# Side-chain replacements in a nanobody against a Bacteroidia hydrolase

The surface that this nanobody covers on its target, a hydrolase from Bacteroidia, consists of two helical stretches and the loops beside them. It mixes aromatic and aliphatic groups with charged side chains of both signs.

Target sequence: MIIAVDFDGTIVQHRFPKIGKELPFATLTLKKLQEDGHRLILWTYRTGKLLDEAVQFCESKGVSFYAINKSFPEEKFDENAPRKIHADLFIDDRNVGGLPDWGEIFQMIREMSGK

Starting nanobody sequence: ELQLVESGGGLVQAGGSLTVSCAASGFTFSSYQMGWSRQAPGKERELVAYIFRDFPTAYEDTVKGRFTISRDNAKNTLYLQMNSLKPEDTAMYYCARTGGKNSYYLYWGQGTQVTVSG

All structures and binding effects described here are computed, not measured. Residues are numbered sequentially along each chain, without an antibody numbering scheme.

In the starting design, the nanobody's CDR2 loop lies against the target helix bearing Gly103, Glu104, Phe106, Gln107 and Arg110. CDR3 meets the target loops around Phe25 and Asp101, while framework residues pair with the target's Lys31 and Glu35. Each mutant is made from, and compared with, the current lead, which at first is the starting design. Replacements are always in the binder.

1. When it comes to Gly35Phe with Asp54Leu, predicted binding gets worse. In the current lead, binder Gly35 grazes target Phe25, and binder Asp54 forms a hydrogen bond to target Gln107 and a salt bridge with target Arg110. Leucine can make neither bond, and phenylalanine may crowd the space beside Phe25. The mutant cannot be placed reliably on the target, so both explanations are inferences.

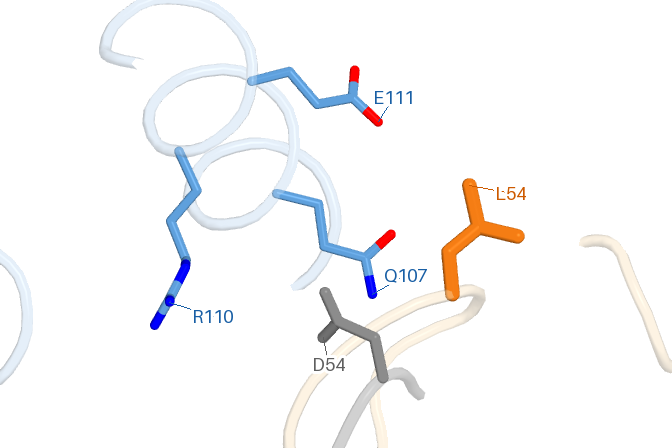
Asp54Leu is shown near target Gln107 and Arg110, with the old side chain gray, the new one orange and target residues blue. Throughout, dashed lines are the polar contacts of just the one model drawn; a bond that most other predictions lack is treated as absent in the text.

2. In the mutant carrying Phe52Met and Tyr59Pro, predicted recognition of the target is far poorer. Binder Phe52 originally rests against target Gly103 and Phe106, while binder Tyr59 brushes target Leu28 and Lys31. No dependable complex emerges for the mutant. Flexible methionine may be a poor substitute for a flat ring, or proline may distort the backbone at the end of CDR2.

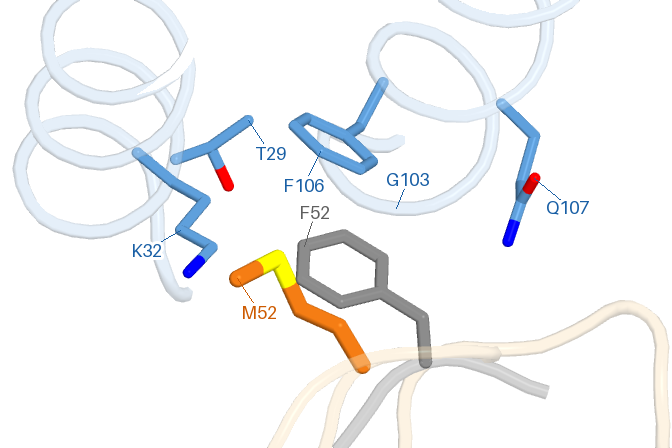
Phe52Met is shown with target Thr29, Gly103 and Phe106.

3. Swapped into the current lead, Gly35Ala and Tyr104His leave modelled binding about the same. Alanine makes fuller contact with target Phe25 than glycine does. Histidine exchanges the tyrosine's contact with target Leu23 for packing against target Leu99 and a hydrogen bond to its backbone. Meanwhile, binder Thr98 loses its hydrogen bond to target Asp101. The gains and losses may cancel, and neither replacement is kept.

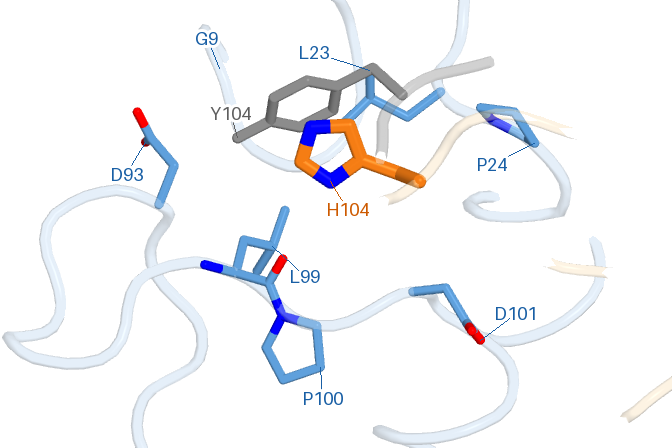
Tyr104His is shown among target Leu23, Leu99 and Asp101.

4. As a result of Tyr50Leu and Arg53His, much predicted affinity is lost. Binder Tyr50 lies against target Phe25 and hydrogen-bonds to the backbone of target Gly103; binder Arg53 forms a salt bridge with target Glu104 and leans on target Gln107. The mutant's position is uncertain, but leucine lacks the ring and hydroxyl, and histidine is shorter than arginine and mostly uncharged. Either could be costly.

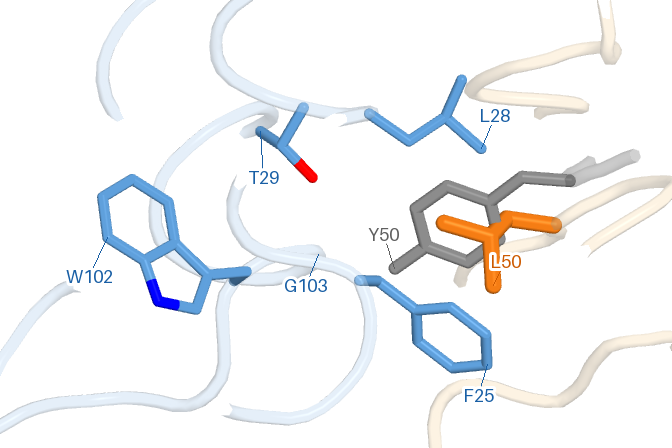
Tyr50Leu is shown beside target Phe25 and Gly103.

5. Benchmarked against the current lead, the mutant with Gly100Ser and Asn102Gly ranks lower for predicted binding. Binder Gly100 only skims target Asp101, whereas binder Asn102 hydrogen-bonds to the backbone of target Leu99. Removing the amide side chain could release that attachment and loosen CDR3, although there is no trustworthy model of the new contacts to confirm it.

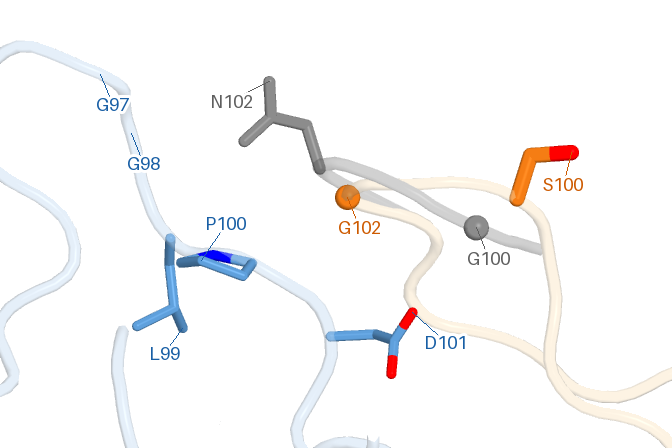
Asn102Gly and Gly100Ser are shown along target Leu99, Pro100 and Asp101.

6. With Arg53Leu and Gly100Ser, computed binding gets much worse, and the bound arrangement is unresolved. Leucine cannot reproduce the salt bridge from binder Arg53 to target Glu104, while serine again replaces a glycine in light contact with target Asp101. Loss of the positive charge is a plausible cause, in keeping with mutant 4, but the serine may contribute.

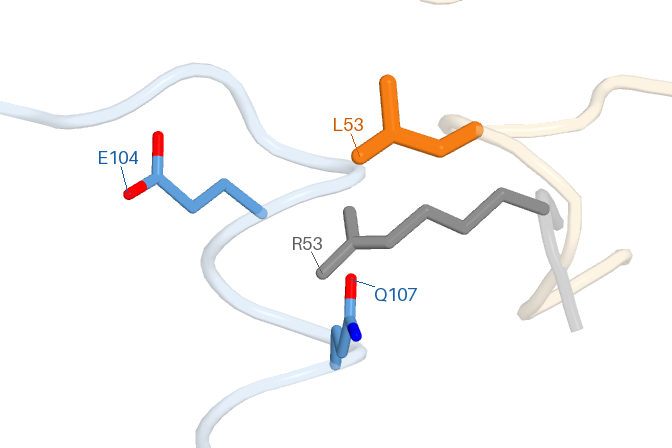
Arg53Leu is shown with target Glu104 and Gln107.

7. In the mutant carrying Phe52Tyr and Ser103Pro, predicted recognition is better. Tyrosine preserves the ring's contacts with target Gly103 and Phe106 and adds packing and a hydrogen bond to target Thr29. Proline settles against target Leu23 and Leu99, where serine merely brushed target Asp101, and it may also stiffen CDR3. Elsewhere, binder Leu47 gains contact with target Pro24, and binder Pro56 with target Arg110. The credit cannot be divided between the replacements, and both pass into the current lead.

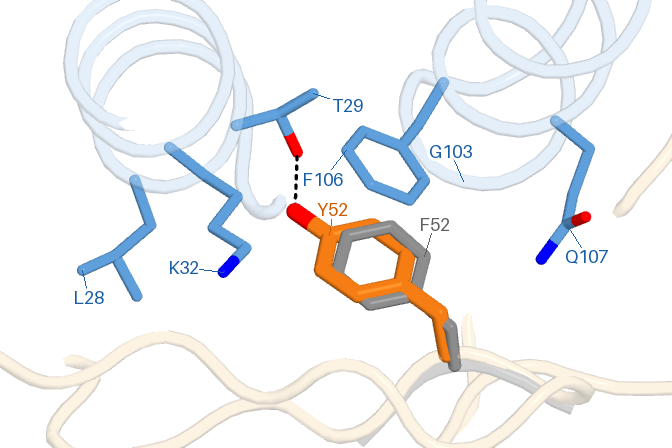
Phe52Tyr is shown with target Thr29, Gly103 and Phe106.

8. Introduced into the current lead, Tyr52Ser and Gly99His severely impair predicted binding. Serine keeps a hydroxyl but is probably too short to span target Thr29, Gly103 and Phe106 as the tyrosine does. Histidine adds bulk where binder Gly99 passes close to target Asp101. The mutant has no convincing placement, so its actual contacts are unknown.

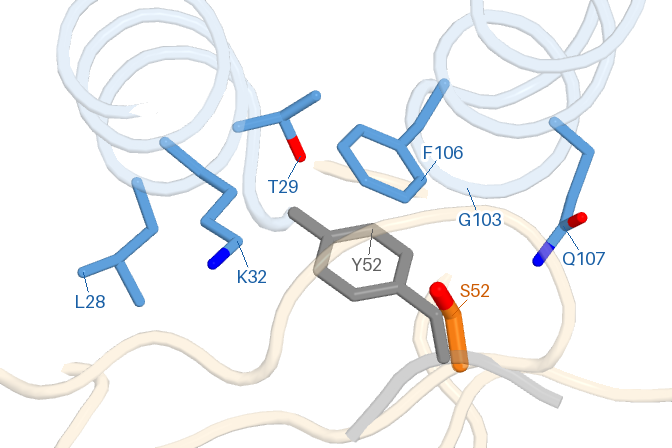
Tyr52Ser, laid onto the earlier design's pose, is shown with target Thr29, Gly103 and Phe106.

9. As a result of Tyr50Phe and Asp54Leu, modelled affinity falls. Phenylalanine retains the tyrosine's packing against target Phe25 and Gly103. Leucine rests on target Gln107, whereas the aspartate in this lead only grazes Gln107 and Arg110. These contacts do not explain the decline, though both replacements remove groups that hydrogen-bond to the target in the starting design.

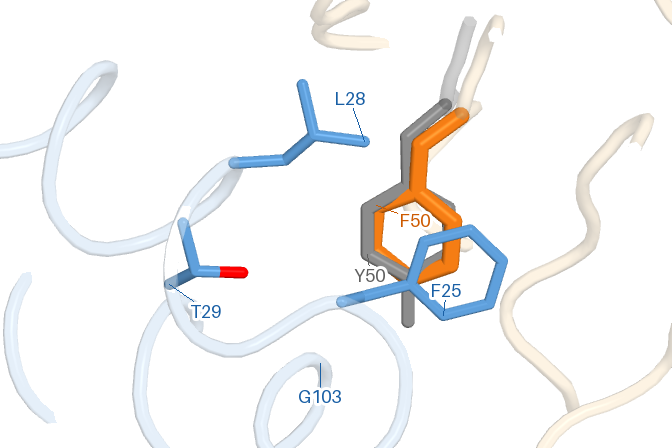
Tyr50Phe is shown beside target Phe25 and Gly103.

10. Compared with the current lead, the mutant with Gly35Asp and Ala96Arg ranks far lower for predicted binding. Binder Gly35 is in marginal contact with target Phe25, and binder Ala96 has no consistent target contact. With no reliable complex to inspect, one possibility is that larger, charged side chains fit poorly near the nonpolar ring or disturb the nanobody's own packing.

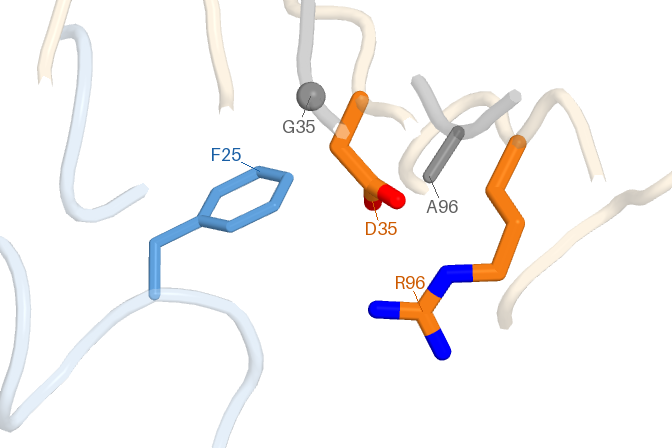
Gly35Asp and Ala96Arg are shown with target Phe25.

11. When it comes to Thr98Arg with Lys101Gly, expected binding gets much worse. Binder Thr98 fits against target Phe25 and Asp101 and hydrogen-bonds to the latter; binder Lys101 scarcely reaches target Leu99. Arginine might seem a natural partner for aspartate, yet the mutant finds no well-defined position. Its long side chain may not fit the threonine's space, or the new glycine may slacken the loop.

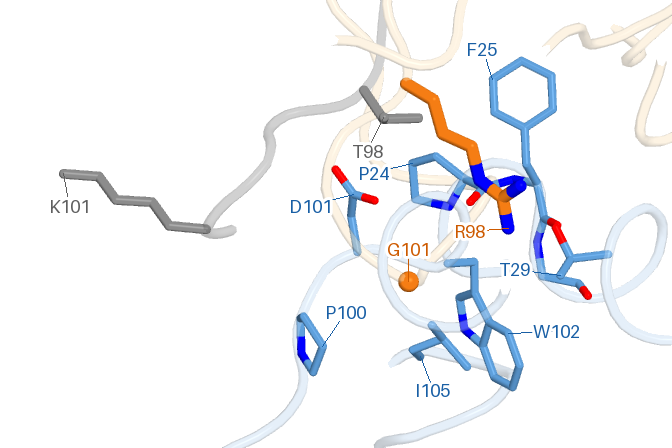
Thr98Arg and Lys101Gly, laid onto the earlier design's pose, are shown with target Phe25 and Asp101.

12. In the mutant carrying Phe55Gly and Pro56Thr, computed recognition improves. Neither residue at binder position 55 holds a steady contact with the target. Threonine keeps the proline's contact with target Phe106 and turns its packing against target Arg110 into a hydrogen bond, while binder Asp54 regains its hydrogen bond to target Gln107. A more pliable CDR2 turn may let these polar groups align. Both replacements are carried forward.

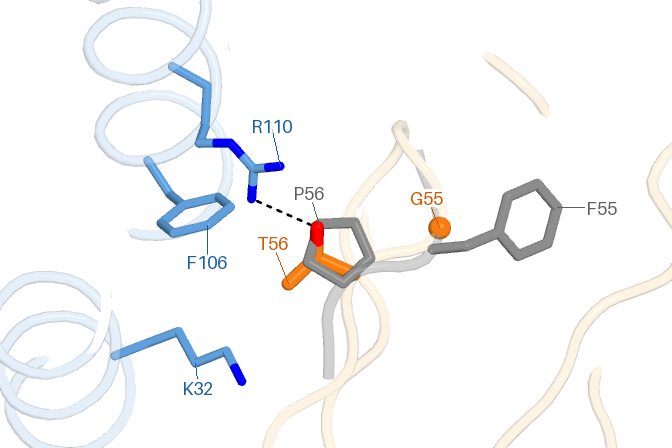
Pro56Thr and Phe55Gly are shown with target Lys32, Phe106 and Arg110.

13. Swapped into the current lead, Arg53His and Thr98Gln strongly impair modelled binding. Histidine still touches target Gln107 but lacks the salt bridge to target Glu104. Glutamine remains against target Phe25 and Asp101, but its hydrogen bond goes to the backbone of target Pro24 instead of to Asp101. Binder Gly100 also loses its backbone-to-backbone bond with Asp101. Preserved packing apparently cannot compensate for weaker pairing with these acidic residues.

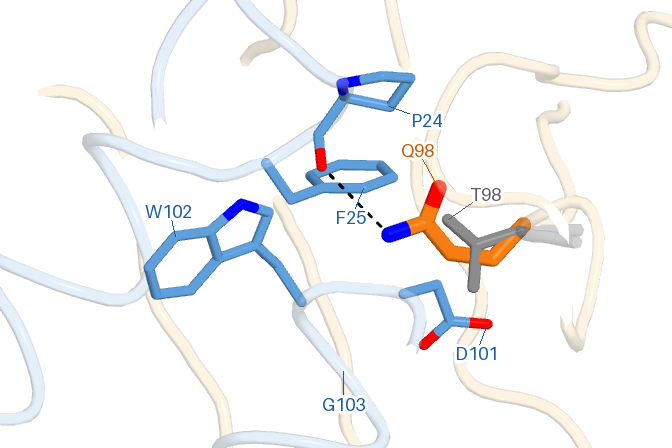
Thr98Gln is shown among target Pro24, Phe25 and Asp101.

14. As a result of Tyr50Thr and Asp54Gln, predicted affinity drops sharply. Threonine contacts target Phe25 but no longer reaches target Gly103. Glutamine lies against target Phe106 and Arg110, without the aspartate's salt bridge to Arg110 or hydrogen bond to Gln107. Binder Gln33 also shifts its hydrogen bond from target Glu104 to the Gly103 backbone. The missing ring, the missing charge or both could be responsible.

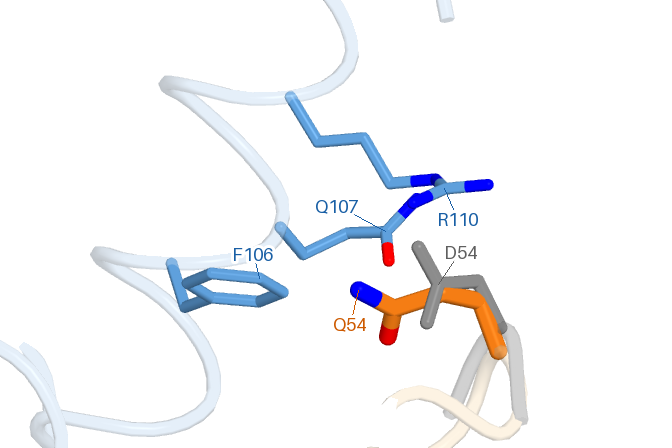
Asp54Gln is shown with target Phe106, Gln107 and Arg110.

15. Benchmarked against the current lead, the mutant with Gly99Asn and Gly100Ser ranks about equally for predicted binding. The glycines' backbone hydrogen bonds to target Asp101 give way to glancing contact. Hydrogen bonds from binder Thr98 to target Asp101 and from binder Gln33 to target Glu104 also disappear, and binder Pro103 trades target Leu23 for Asp101. The contacts do not explain why this costs so little. The current lead stays.

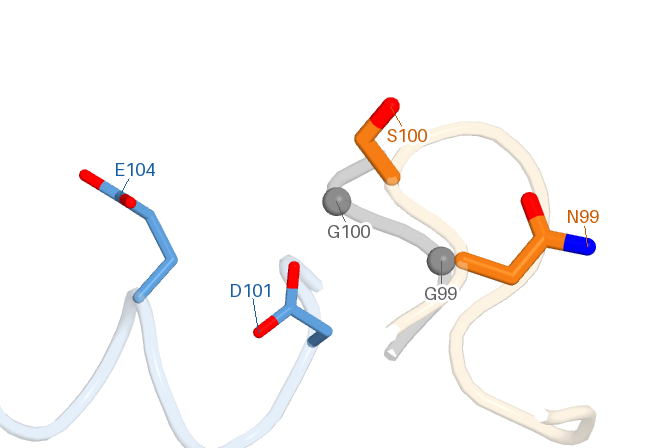
Gly100Ser and Gly99Asn are shown with target Asp101 and Glu104.

16. With Gly99Asp and Tyr105Leu, predicted binding gets better. Aspartate keeps the glycine's backbone hydrogen bond to target Asp101 despite their like charges, and leucine, like tyrosine, only brushes target Pro24. Nearby, binder Pro103 gains contact with target Pro100 and Asp101, while binder Thr98 loses its packing against Asp101 but keeps the hydrogen bond. The benefit may therefore be indirect, through a reseating of CDR3. Both replacements join the current lead.

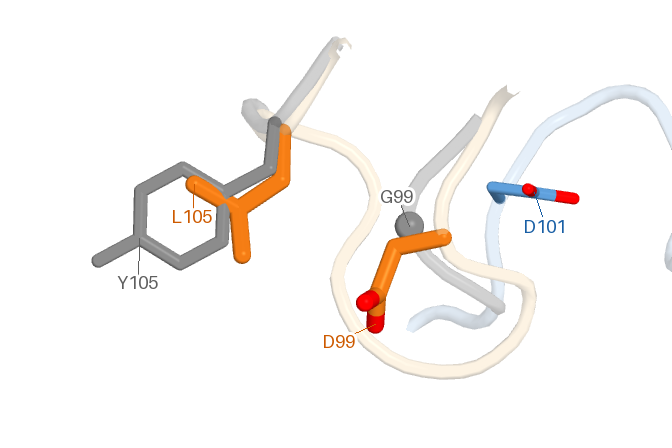
Gly99Asp and Tyr105Leu are shown with target Asp101.

17. In the mutant carrying Ala58Glu and Pro103Asn, modelled recognition is far poorer. Binder Ala58 sits against target Lys32, and binder Pro103 nestles among target Leu23, Leu99, Pro100 and Asp101. The mutant yields no credible complex. Asparagine probably sacrifices the proline's rigidity and nonpolar fit, while glutamate, though opposite in charge to the lysine, may be too large. Neither is kept.

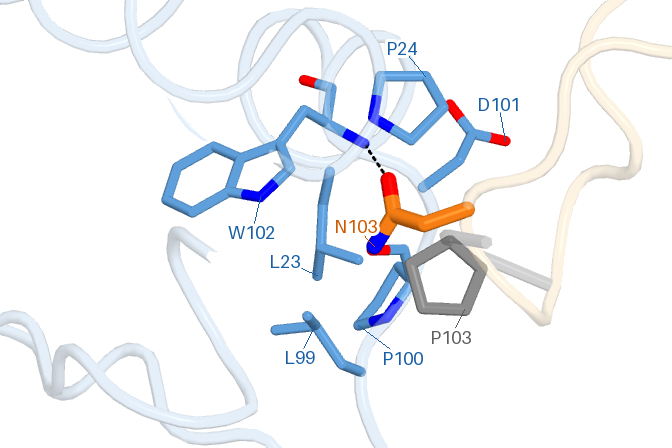
Pro103Asn is shown among target Leu23, Leu99, Pro100 and Asp101.

The best design overall is mutant 16, which carries Phe52Tyr, Phe55Gly, Pro56Thr, Gly99Asp, Ser103Pro and Tyr105Leu. Its predicted binding is far better than that of the starting design, and its interface is modelled with confidence.

Final nanobody sequence: ELQLVESGGGLVQAGGSLTVSCAASGFTFSSYQMGWSRQAPGKERELVAYIYRDGTTAYEDTVKGRFTISRDNAKNTLYLQMNSLKPEDTAMYYCARTDGKNPYLLYWGQGTQVTVSG

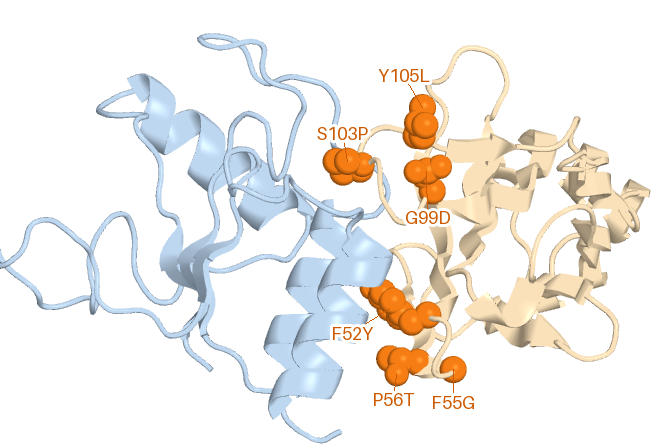
The final complex is shown with the target pale blue, the binder pale orange and the side chains that differ from the start as orange spheres.

Against this target, the predictions favor aromatic rings flanked by complementary charges in CDR2. Binder Tyr50 and Tyr52 cover target Phe25, Gly103 and Phe106 and hydrogen-bond to the target's Gly103 backbone and Thr29, respectively. Beside them, binder Arg53 pairs with target Glu104, and binder Asp54 with target Gln107 and Arg110, followed by a glycine and a threonine in the turn. Framework Asp61 and Lys64 form salt bridges with target Lys31 and Glu35, although no mutant tests them.

In CDR3, the predictions favor a compact hydrogen-bonding residue, Thr98, next to target Asp101, and a proline at binder position 103 against target Leu23 and Leu99. Binder positions 99, 100, 104 and 105 accept some variation, and position 35 accepts glycine or alanine.

The predictions disfavor removing the rings at binder positions 50 and 52, neutralizing 53 or 54, lengthening 98, and placing bulk or charge at 35. Because every mutant combines two replacements, these preferences are inferred from pairs and are firmest where several mutants agree.